Antibody changes against the S1 motif domain of exoribonuclease 2

The target is the S1 motif domain of exoribonuclease 2 from Baumannia cicadellinicola subsp. Homalodisca coagulata: HIRYSAEIIDIYRNGMRIRLLDNGAIAFIPALLIHNIRDELICNQDIGIVQIQGKERYRQGDTIEVYIKEVHIDNRSIIAKIV

The starting antibody Fv, with its heavy and light chains each numbered sequentially: VH: EVQLVESGGGLVQPGGSLRLSCAASGFTLWPFGMNWVRQAPGKGLEWVGEIQPKFLDGTTHYAESVKGRFTISRDDSKNSLYLQMNSLKTEDTAVYYCARGWQVVVIPGGEEVPENPWGQGTTVTVSS VL: DIVMTQTPLSLSVTPGQPASISCKSSQSLKQYNGFNYFNWVLQKPGQSPQRLIYEISNRASGVPDRFSGSGSGTDFTLKISRVEAEDVGVYYCMQDRKGYTFGQGTKLEIK

This is the structural model for those sequences.
Amino acid sequence: HIRYSAEIIDIYRNGMRIRLLDNGAIAFIPALLIHNIRDELICNQDIGIVQIQGKERYRQGDTIEVYIKEVHIDNRSIIAKIV
Amino acid sequence: EVQLVESGGGLVQPGGSLRLSCAASGFTLWPFGMNWVRQAPGKGLEWVGEIQPKFLDGTTHYAESVKGRFTISRDDSKNSLYLQMNSLKTEDTAVYYCARGWQVVVIPGGEEVPENPWGQGTTVTVSS
Amino acid sequence: DIVMTQTPLSLSVTPGQPASISCKSSQSLKQYNGFNYFNWVLQKPGQSPQRLIYEISNRASGVPDRFSGSGSGTDFTLKISRVEAEDVGVYYCMQDRKGYTFGQGTKLEIK
Repeated sequence: HIRYSAEIIDIYRNGMRIRLLDNGAIAFIPALLIHNIRDELICNQDIGIVQIQGKERYRQGDTIEVYIKEVHIDNRSIIAKIV
Repeated sequence: EVQLVESGGGLVQPGGSLRLSCAASGFTLWPFGMNWVRQAPGKGLEWVGEIQPKFLDGTTHYAESVKGRFTISRDDSKNSLYLQMNSLKTEDTAVYYCARGWQVVVIPGGEEVPENPWGQGTTVTVSS
Repeated sequence: DIVMTQTPLSLSVTPGQPASISCKSSQSLKQYNGFNYFNWVLQKPGQSPQRLIYEISNRASGVPDRFSGSGSGTDFTLKISRVEAEDVGVYYCMQDRKGYTFGQGTKLEIK
């Protein structure tokens, strides 16, 4: 529903950590919500990029549009998905 | 301490139904994929199926031997995993284990737990 | 489907001697998305299975350093530098890339 602008702040092998620009909240985008075929997705933590089928698609520092998929208050965790 | 405890096993006739439960403690279930594995008497380990976290739509996959008869579900609010077994056959006789899969997300204060715990198992016997 | 082929299926070892178990997968399990989808699992007599080695070469918590794992993308080895009586049980290799697939198991016994 509601779209947020977010900055990609970290790349992990299992996804991306982002910061929502409006309020500074930290959220996580799981790799399998970026691309559902594991063999085609590489989250390269060392250089801070995400490749799909060998081509760079996202980079640490990029601004992206996301929506909130789940909020887990007890763990202070927000799961987001790219629009 | 991370623990998985299975329950609900028992004796059932062929064609019957049984529901197994797996209670998780010492960790929260919602970031993990979860698996059921079984072991027939005197045999090796056999994967039964998996369920992904709800944020991945709770997608399930099953071994061919159980597809259409078994259903895996989860209730993250109760920190529990379930296996509904229908149309049971004698070859379904086994000890059933739940197992924690990959941690799909990094959570604040969370660790990458390298250990995938196994439960102690619950015995299902399908016999006339 | 990913097939896991384990050898030997049975191993009888004098205490203090080394042991080696091999496993081959029909598909590569290494470096997909930075993950290594290969594990060793030990089931001691009368016990549930427990993870011994994860991601090819990492020992699970509490596993003695006499256990070591190594491997390529399709060929994997578990080594025990000096077998002890507590090491008896069945060792399974396991892939966790697509569901779980187990090798046939290697039963380790003491001579």

Every structure and effect on binding here is a computer model's estimate, plausible perhaps, but never measured.

What happens on changing light arginine 97 to asparagine, giving up a salt bridge with target Asp39? The change is predicted to be harmless but no gain, so the starting design remains the current lead. Asn97 hydrogen bonds to target Arg38, and light Asn33 to the backbone of target Arg13, which may offset the loss.

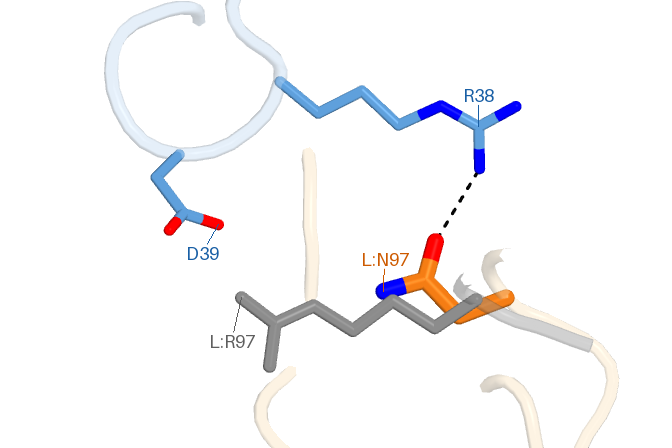
Light arginine 97 (gray) to asparagine (orange), with target Arg38 and Asp39 (blue). Only one of the repeated predictions is pictured each time, with dashes for its possible hydrogen bonds; the description keeps to bonds found in a majority of the models.

What about light arginine 97 to tryptophan, with heavy glutamine 103 to leucine and light asparagine 33 to aspartate? Gln103 grazes target Asn14, while Asn33 brushes target Arg13, Arg38 and Leu41 through Cys43. This is a far poorer predicted binder and is dropped. It cannot be placed reliably on the target, so no contacts explain why.

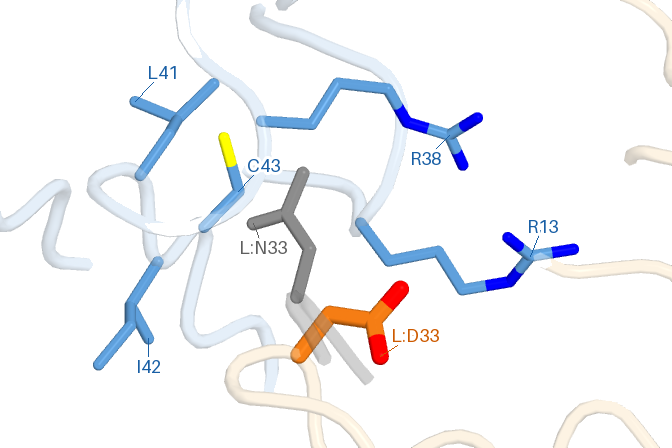
Light asparagine 33 to aspartate, with target Arg13, Arg38, Leu41, Ile42 and Cys43.

How does light asparagine 33 to tryptophan fare alongside heavy threonine 28 to leucine and heavy tryptophan 30 to leucine? Thr28 skims target Asn75; Trp30 lies against target His72, Asn75, Ser77 and Ile79 and hydrogen bonds to Asn75. The combination is predicted to diminish binding greatly. Its modelled position is uncertain, and no single change can be blamed.

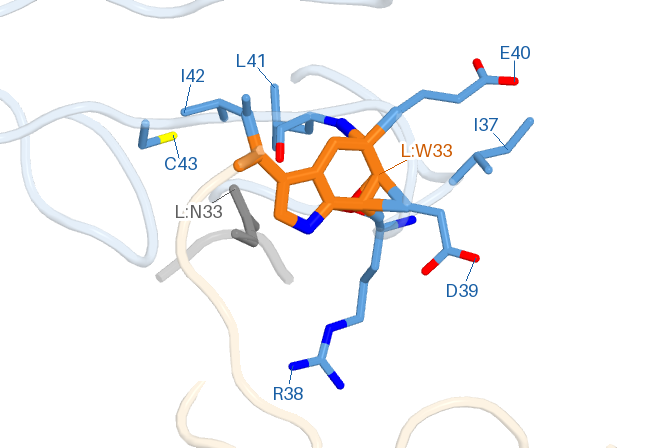
Light asparagine 33 to tryptophan, with target Ile37 through Cys43.

What comes of heavy valine 104 to phenylalanine, where the valine only just reaches target Asn14, Phe28 and Pro30? The design is predicted to bind more tightly and becomes the current lead. Phe104 rests on target Leu32, and heavy Gln103 gains a backbone hydrogen bond to target Asn14. The larger ring probably covers hydrophobic surface beyond valine's reach.

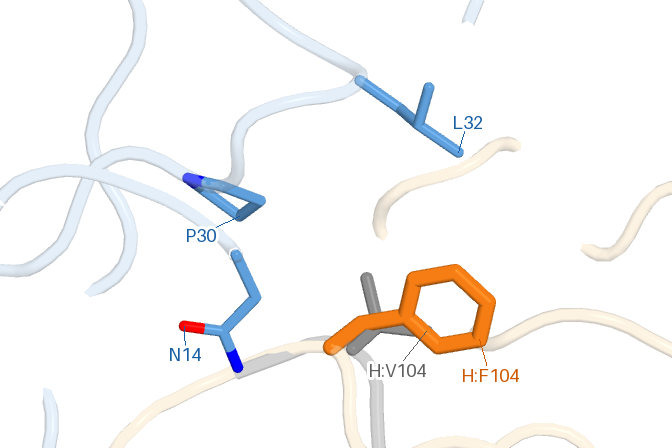
Heavy valine 104 to phenylalanine, with target Asn14, Pro30 and Leu32.

What follows from heavy isoleucine 107 to leucine, light tyrosine 32 to arginine and light glycine 34 to asparagine? Ile107 brushes target Asn75 and Ser77, Tyr32 grazes target Ile42, and Gly34 makes a backbone hydrogen bond to target Arg13. The set is predicted to be helpful, and all three changes are kept. These contacts persist essentially unaltered, leaving the gain unexplained.

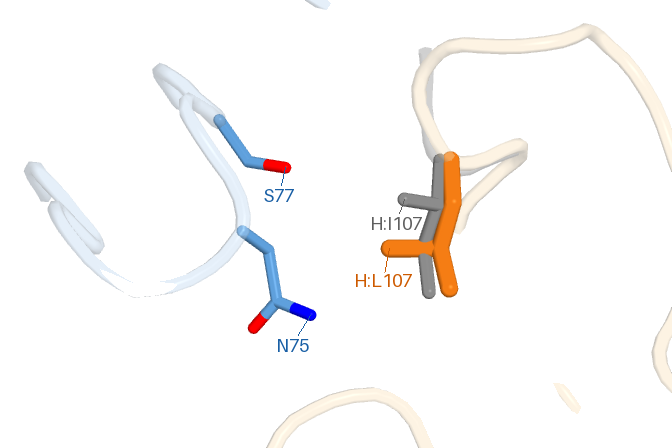
Heavy isoleucine 107 to leucine, with target Asn75 and Ser77.

What does heavy phenylalanine 55 to tyrosine do? Phe55 sits against target Pro30, Glu70 and Ile79, with a backbone hydrogen bond to Glu70. The variant is expected to be a weaker binder. Tyr55 keeps the bond but stops packing against Glu70, while heavy Phe104 loses target Leu32 and heavy Val105 loses target Ile79. The added hydroxyl may unsettle a snug, largely nonpolar patch.

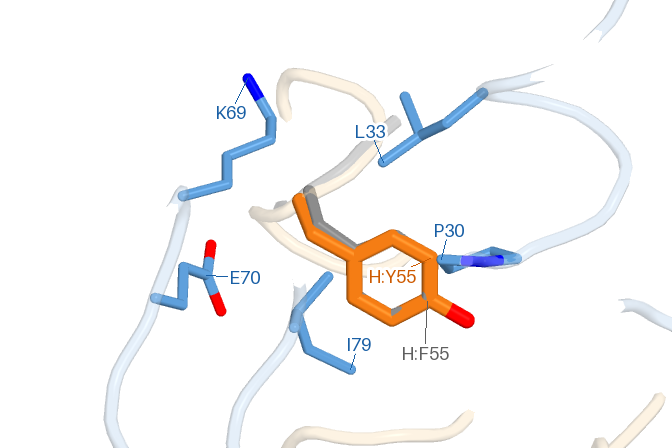
Heavy phenylalanine 55 to tyrosine, with target Pro30, Leu33, Lys69, Glu70 and Ile79.

And if that tyrosine change comes with heavy tryptophan 30 to glutamate and heavy leucine 56 to tryptophan? Trp30 covers the patch around target His72, and Leu56 meets target Leu32 and Leu33. This design is predicted to bind far more weakly. The antibody shifts, with Tyr55 retaining only target Pro30 and Trp56 only target Leu32. Glu30 hydrogen bonds to His72 but sits near target Glu70, so charge repulsion may compound the lost packing.

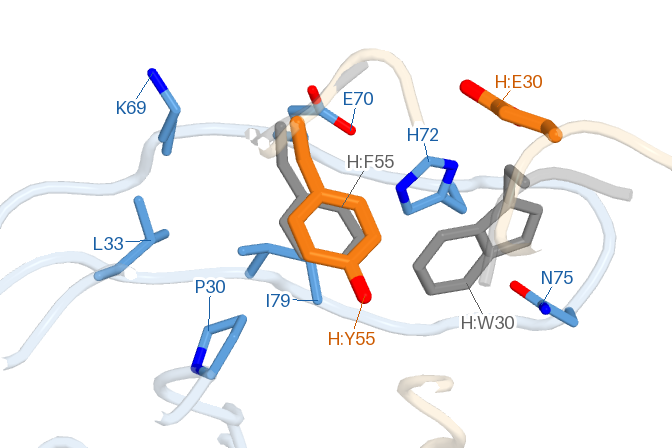
Heavy phenylalanine 55 to tyrosine and tryptophan 30 to glutamate, with target residues including Pro30, Glu70 and His72.

How does heavy tryptophan 30 to histidine do alone on that same patch? Predicted binding is about level, and the current lead stays. His30 keeps the hydrogen bond to target Asn75 but packs only against target His72. New contacts elsewhere, including heavy Pro108 against target Arg76, may compensate for the smaller ring.

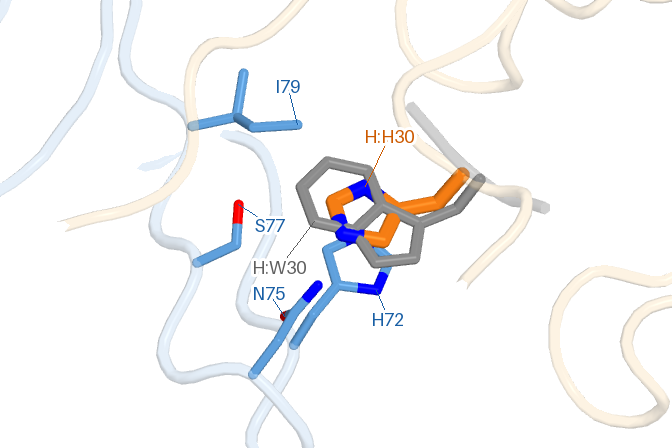
Heavy tryptophan 30 to histidine, with target His72, Asn75, Ser77 and Ile79.

And heavy tryptophan 30 to phenylalanine, whose ring cannot make that hydrogen bond? This too is predicted to be harmless, and is not adopted. Phe30 lies against target His72, Asn75 and Ile79, and heavy Pro108 again meets target Arg76. Several aromatic rings apparently serve here, with or without the bond.

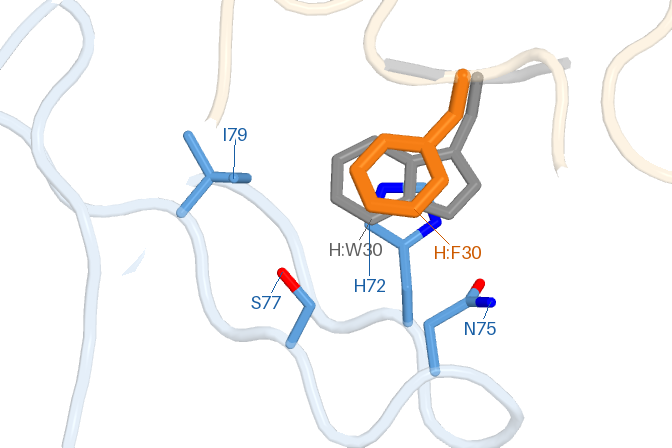
Heavy tryptophan 30 to phenylalanine, with target His72, Asn75, Ser77 and Ile79.

What about heavy tryptophan 102 to glutamate, heavy valine 106 to isoleucine and light asparagine 34 to glutamine? Trp102 grazes target Arg13, Val106 rests on target Tyr12 and Phe28, and Asn34 has a backbone hydrogen bond to Arg13. Together the changes are predicted to boost binding, and they join the current lead. Glu102 forms a salt bridge with target Arg38, Ile106 extends to target Asn14, and Gln34 keeps the bond while packing against target Arg13 and Asn44. Charge pairing and fuller packing may both contribute, though this trial cannot separate them.

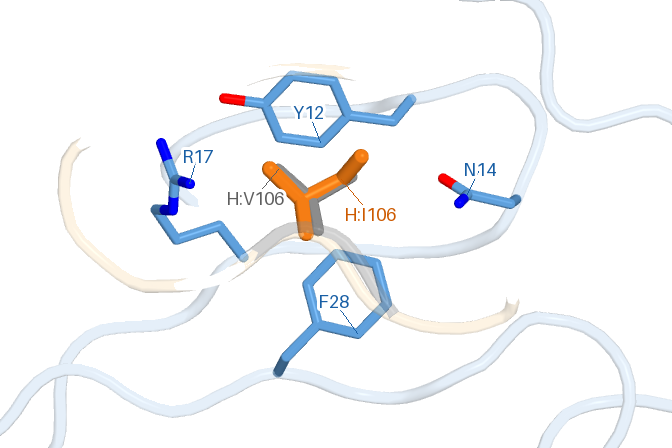
Heavy valine 106 to isoleucine, with target Tyr12, Asn14, Arg17 and Phe28.

What results from heavy glutamine 103 to histidine, light arginine 32 to tryptophan and light asparagine 33 to leucine? Gln103 has its backbone bond to target Asn14, and both light residues skim the surface around target Ile42. The result is a poorer predicted binder. Trp32 settles against Ile42, but Leu33 finds no lasting partner, His103 loses the bond, and heavy Glu112 loses its salt bridge with target Arg13. The polar losses probably outweigh the added packing.

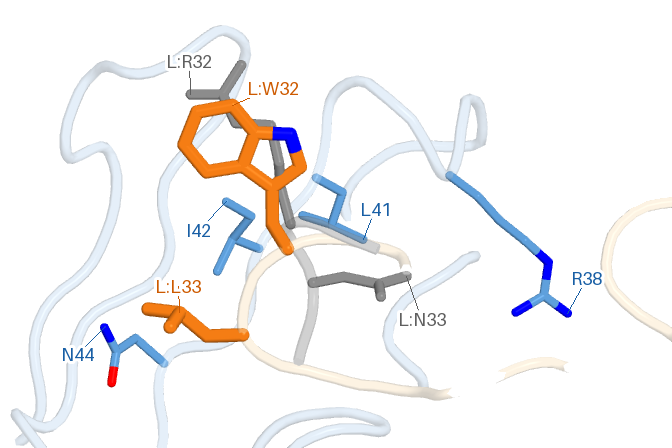
Light arginine 32 to tryptophan and asparagine 33 to leucine, with target Arg38, Leu41, Ile42 and Asn44.

What if the ring on target Leu32 is replaced, changing heavy phenylalanine 104 to aspartate? This is predicted to be harmful. Asp104 makes only glancing contacts, and heavy Glu102 and Glu112 lose their salt bridges. A short, charged side chain seems ill suited to this hydrophobic spot, consistent with the earlier preference for phenylalanine over valine.

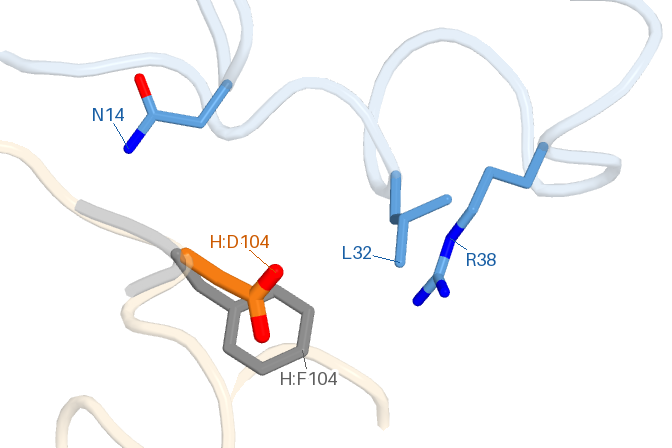
Heavy phenylalanine 104 to aspartate, with target Asn14, Leu32 and Arg38.

How do heavy glutamine 52 to leucine, heavy phenylalanine 55 to tyrosine and light arginine 97 to tyrosine fare together? Gln52 brushes target Leu32 and Arg38, Phe55 lies on target Pro30 and Glu70, and Arg97 pairs with target Asp39. The design is predicted to bind more weakly. Leu52 has no stable contact, Tyr55 adds target Ile79, and Tyr97 leans on Arg38 and hydrogen bonds to Asp39. The cost may lie in the salt bridges lost at light 97 and heavy Glu112.

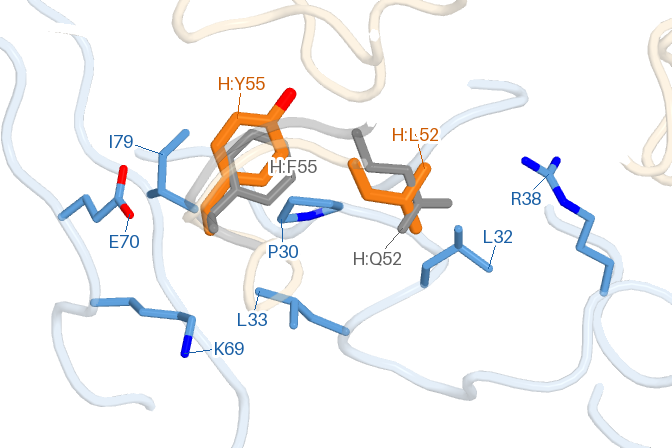
Heavy phenylalanine 55 to tyrosine and glutamine 52 to leucine, with target residues including Pro30, Leu32, Arg38 and Glu70.

What does heavy glutamine 52 to tyrosine do alone, beside target Leu32 and Arg38? It is predicted to be neutral and is not carried forward. Tyr52 hydrogen bonds to Arg38, perhaps adding little because heavy Glu102 already engages that arginine.

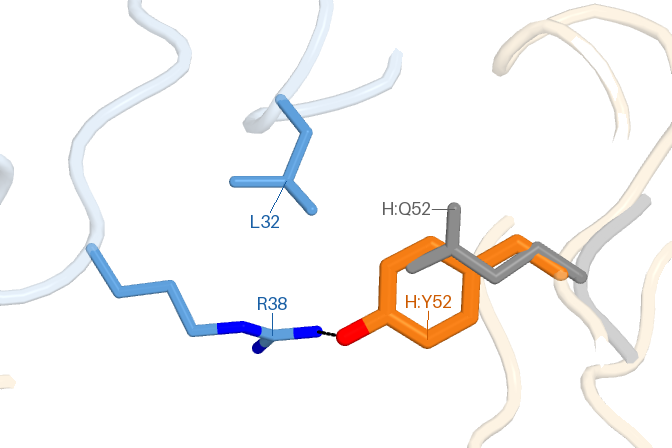
Heavy glutamine 52 to tyrosine, with target Leu32 and Arg38.

What of heavy phenylalanine 55 to arginine, heavy leucine 107 to isoleucine and light arginine 97 to lysine? Phe55 covers target Pro30 and Glu70, Leu107 now has a backbone hydrogen bond to target Arg17, and Arg97 pairs with target Asp39. This is expected to be a much weaker binder. Arg55 forms a salt bridge with Glu70 but loses Pro30 and its own backbone bond. Ile107 trades Arg17 for packing against target Asn75, Lys97 scarcely reaches Asp39, and heavy Leu56 leaves target Leu32. The new charge pair apparently cannot repay these losses.

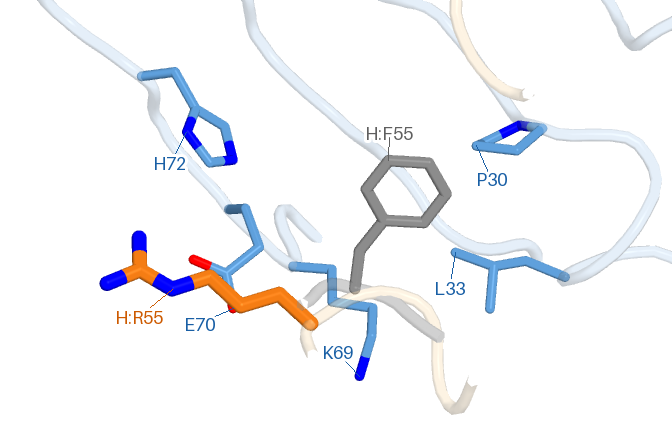
Heavy phenylalanine 55 to arginine, with target Pro30, Leu33, Lys69, Glu70 and His72.

What happens with heavy glutamate 112 to glutamine, light asparagine 33 to phenylalanine and light arginine 97 to isoleucine? Glu112 and Arg97 form salt bridges with target Arg13 and Asp39 respectively, while Asn33 grazes target Arg38, Leu41 and Ile42. The set is predicted to diminish binding. Gln112 hydrogen bonds to target Asn14 and Phe33 meets Ile42, but Ile97 holds no consistent contact. Giving up the charge pairs is the likely cost.

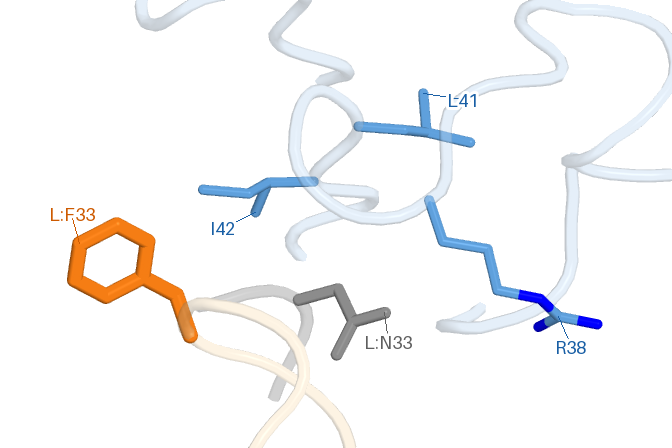
Light asparagine 33 to phenylalanine, with target Arg38, Leu41 and Ile42.

What comes of heavy leucine 29 to phenylalanine, where the leucine has no lasting target contact? Predicted binding hardly moves, and the current lead stands. Phe29 also stays off the target. Heavy Thr28 gains a hydrogen bond to target Asn75 as heavy Trp30 loses its packing there, possibly an even trade.

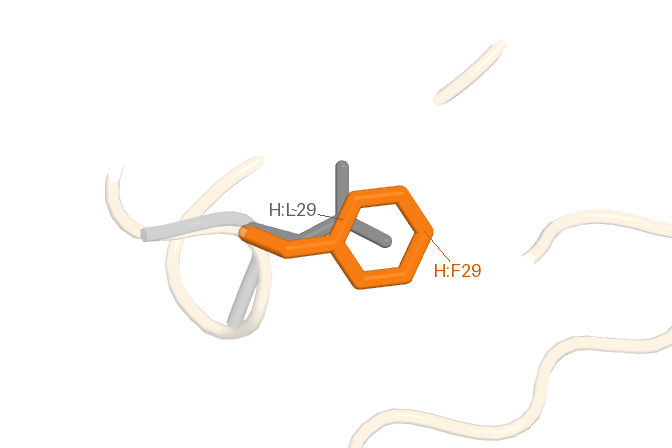
Heavy leucine 29 to phenylalanine, with no target residue near enough to show.

The best design overall is a far better predicted binder than the start, with a confidently modelled interface. It carries heavy Glu102, Phe104, Ile106 and Leu107, and light Arg32 and Gln34: VH: EVQLVESGGGLVQPGGSLRLSCAASGFTLWPFGMNWVRQAPGKGLEWVGEIQPKFLDGTTHYAESVKGRFTISRDDSKNSLYLQMNSLKTEDTAVYYCARGEQFVILPGGEEVPENPWGQGTTVTVSS VL: DIVMTQTPLSLSVTPGQPASISCKSSQSLKQRNQFNYFNWVLQKPGQSPQRLIYEISNRASGVPDRFSGSGSGTDFTLKISRVEAEDVGVYYCMQDRKGYTFGQGTKLEIK

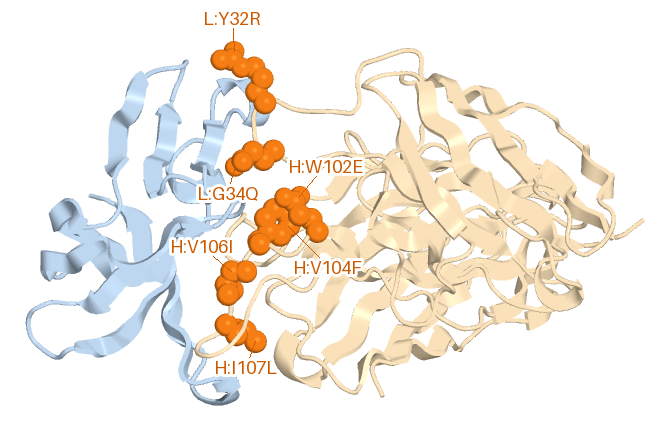
The whole final complex, with the target pale blue, the antibody pale orange and side chains that differ from the start as orange spheres.

So what does this target want? The predictions favor hydrophobic packing supported by matched charges. They prefer phenylalanine at heavy 104 against target Leu32, the only gain traced to a single change, and phenylalanine at heavy 55 against target Pro30 and Glu70. Heavy 30 accepts tryptophan, histidine or phenylalanine beside target His72. Aliphatic side chains complete the packing, with heavy Leu56 on target Leu32 and Leu33, and heavy Val105 and Ile106 on target Phe28.

For the charged surface, the predictions favor heavy Glu112 and light Glu55 facing target Arg13, with light Gln34 alongside, and heavy Glu102 facing target Arg38. Light Arg97 suits target Asp39, though asparagine does about as well in the starting design. The predictions argue against tyrosine at heavy 55 and aspartate at heavy 104. Less certainly, since other things shift at the same time, they also disfavor arginine at heavy 55, an acid near target Glu70, and trading the heavy Glu112 salt bridge for extra bulk near target Ile42.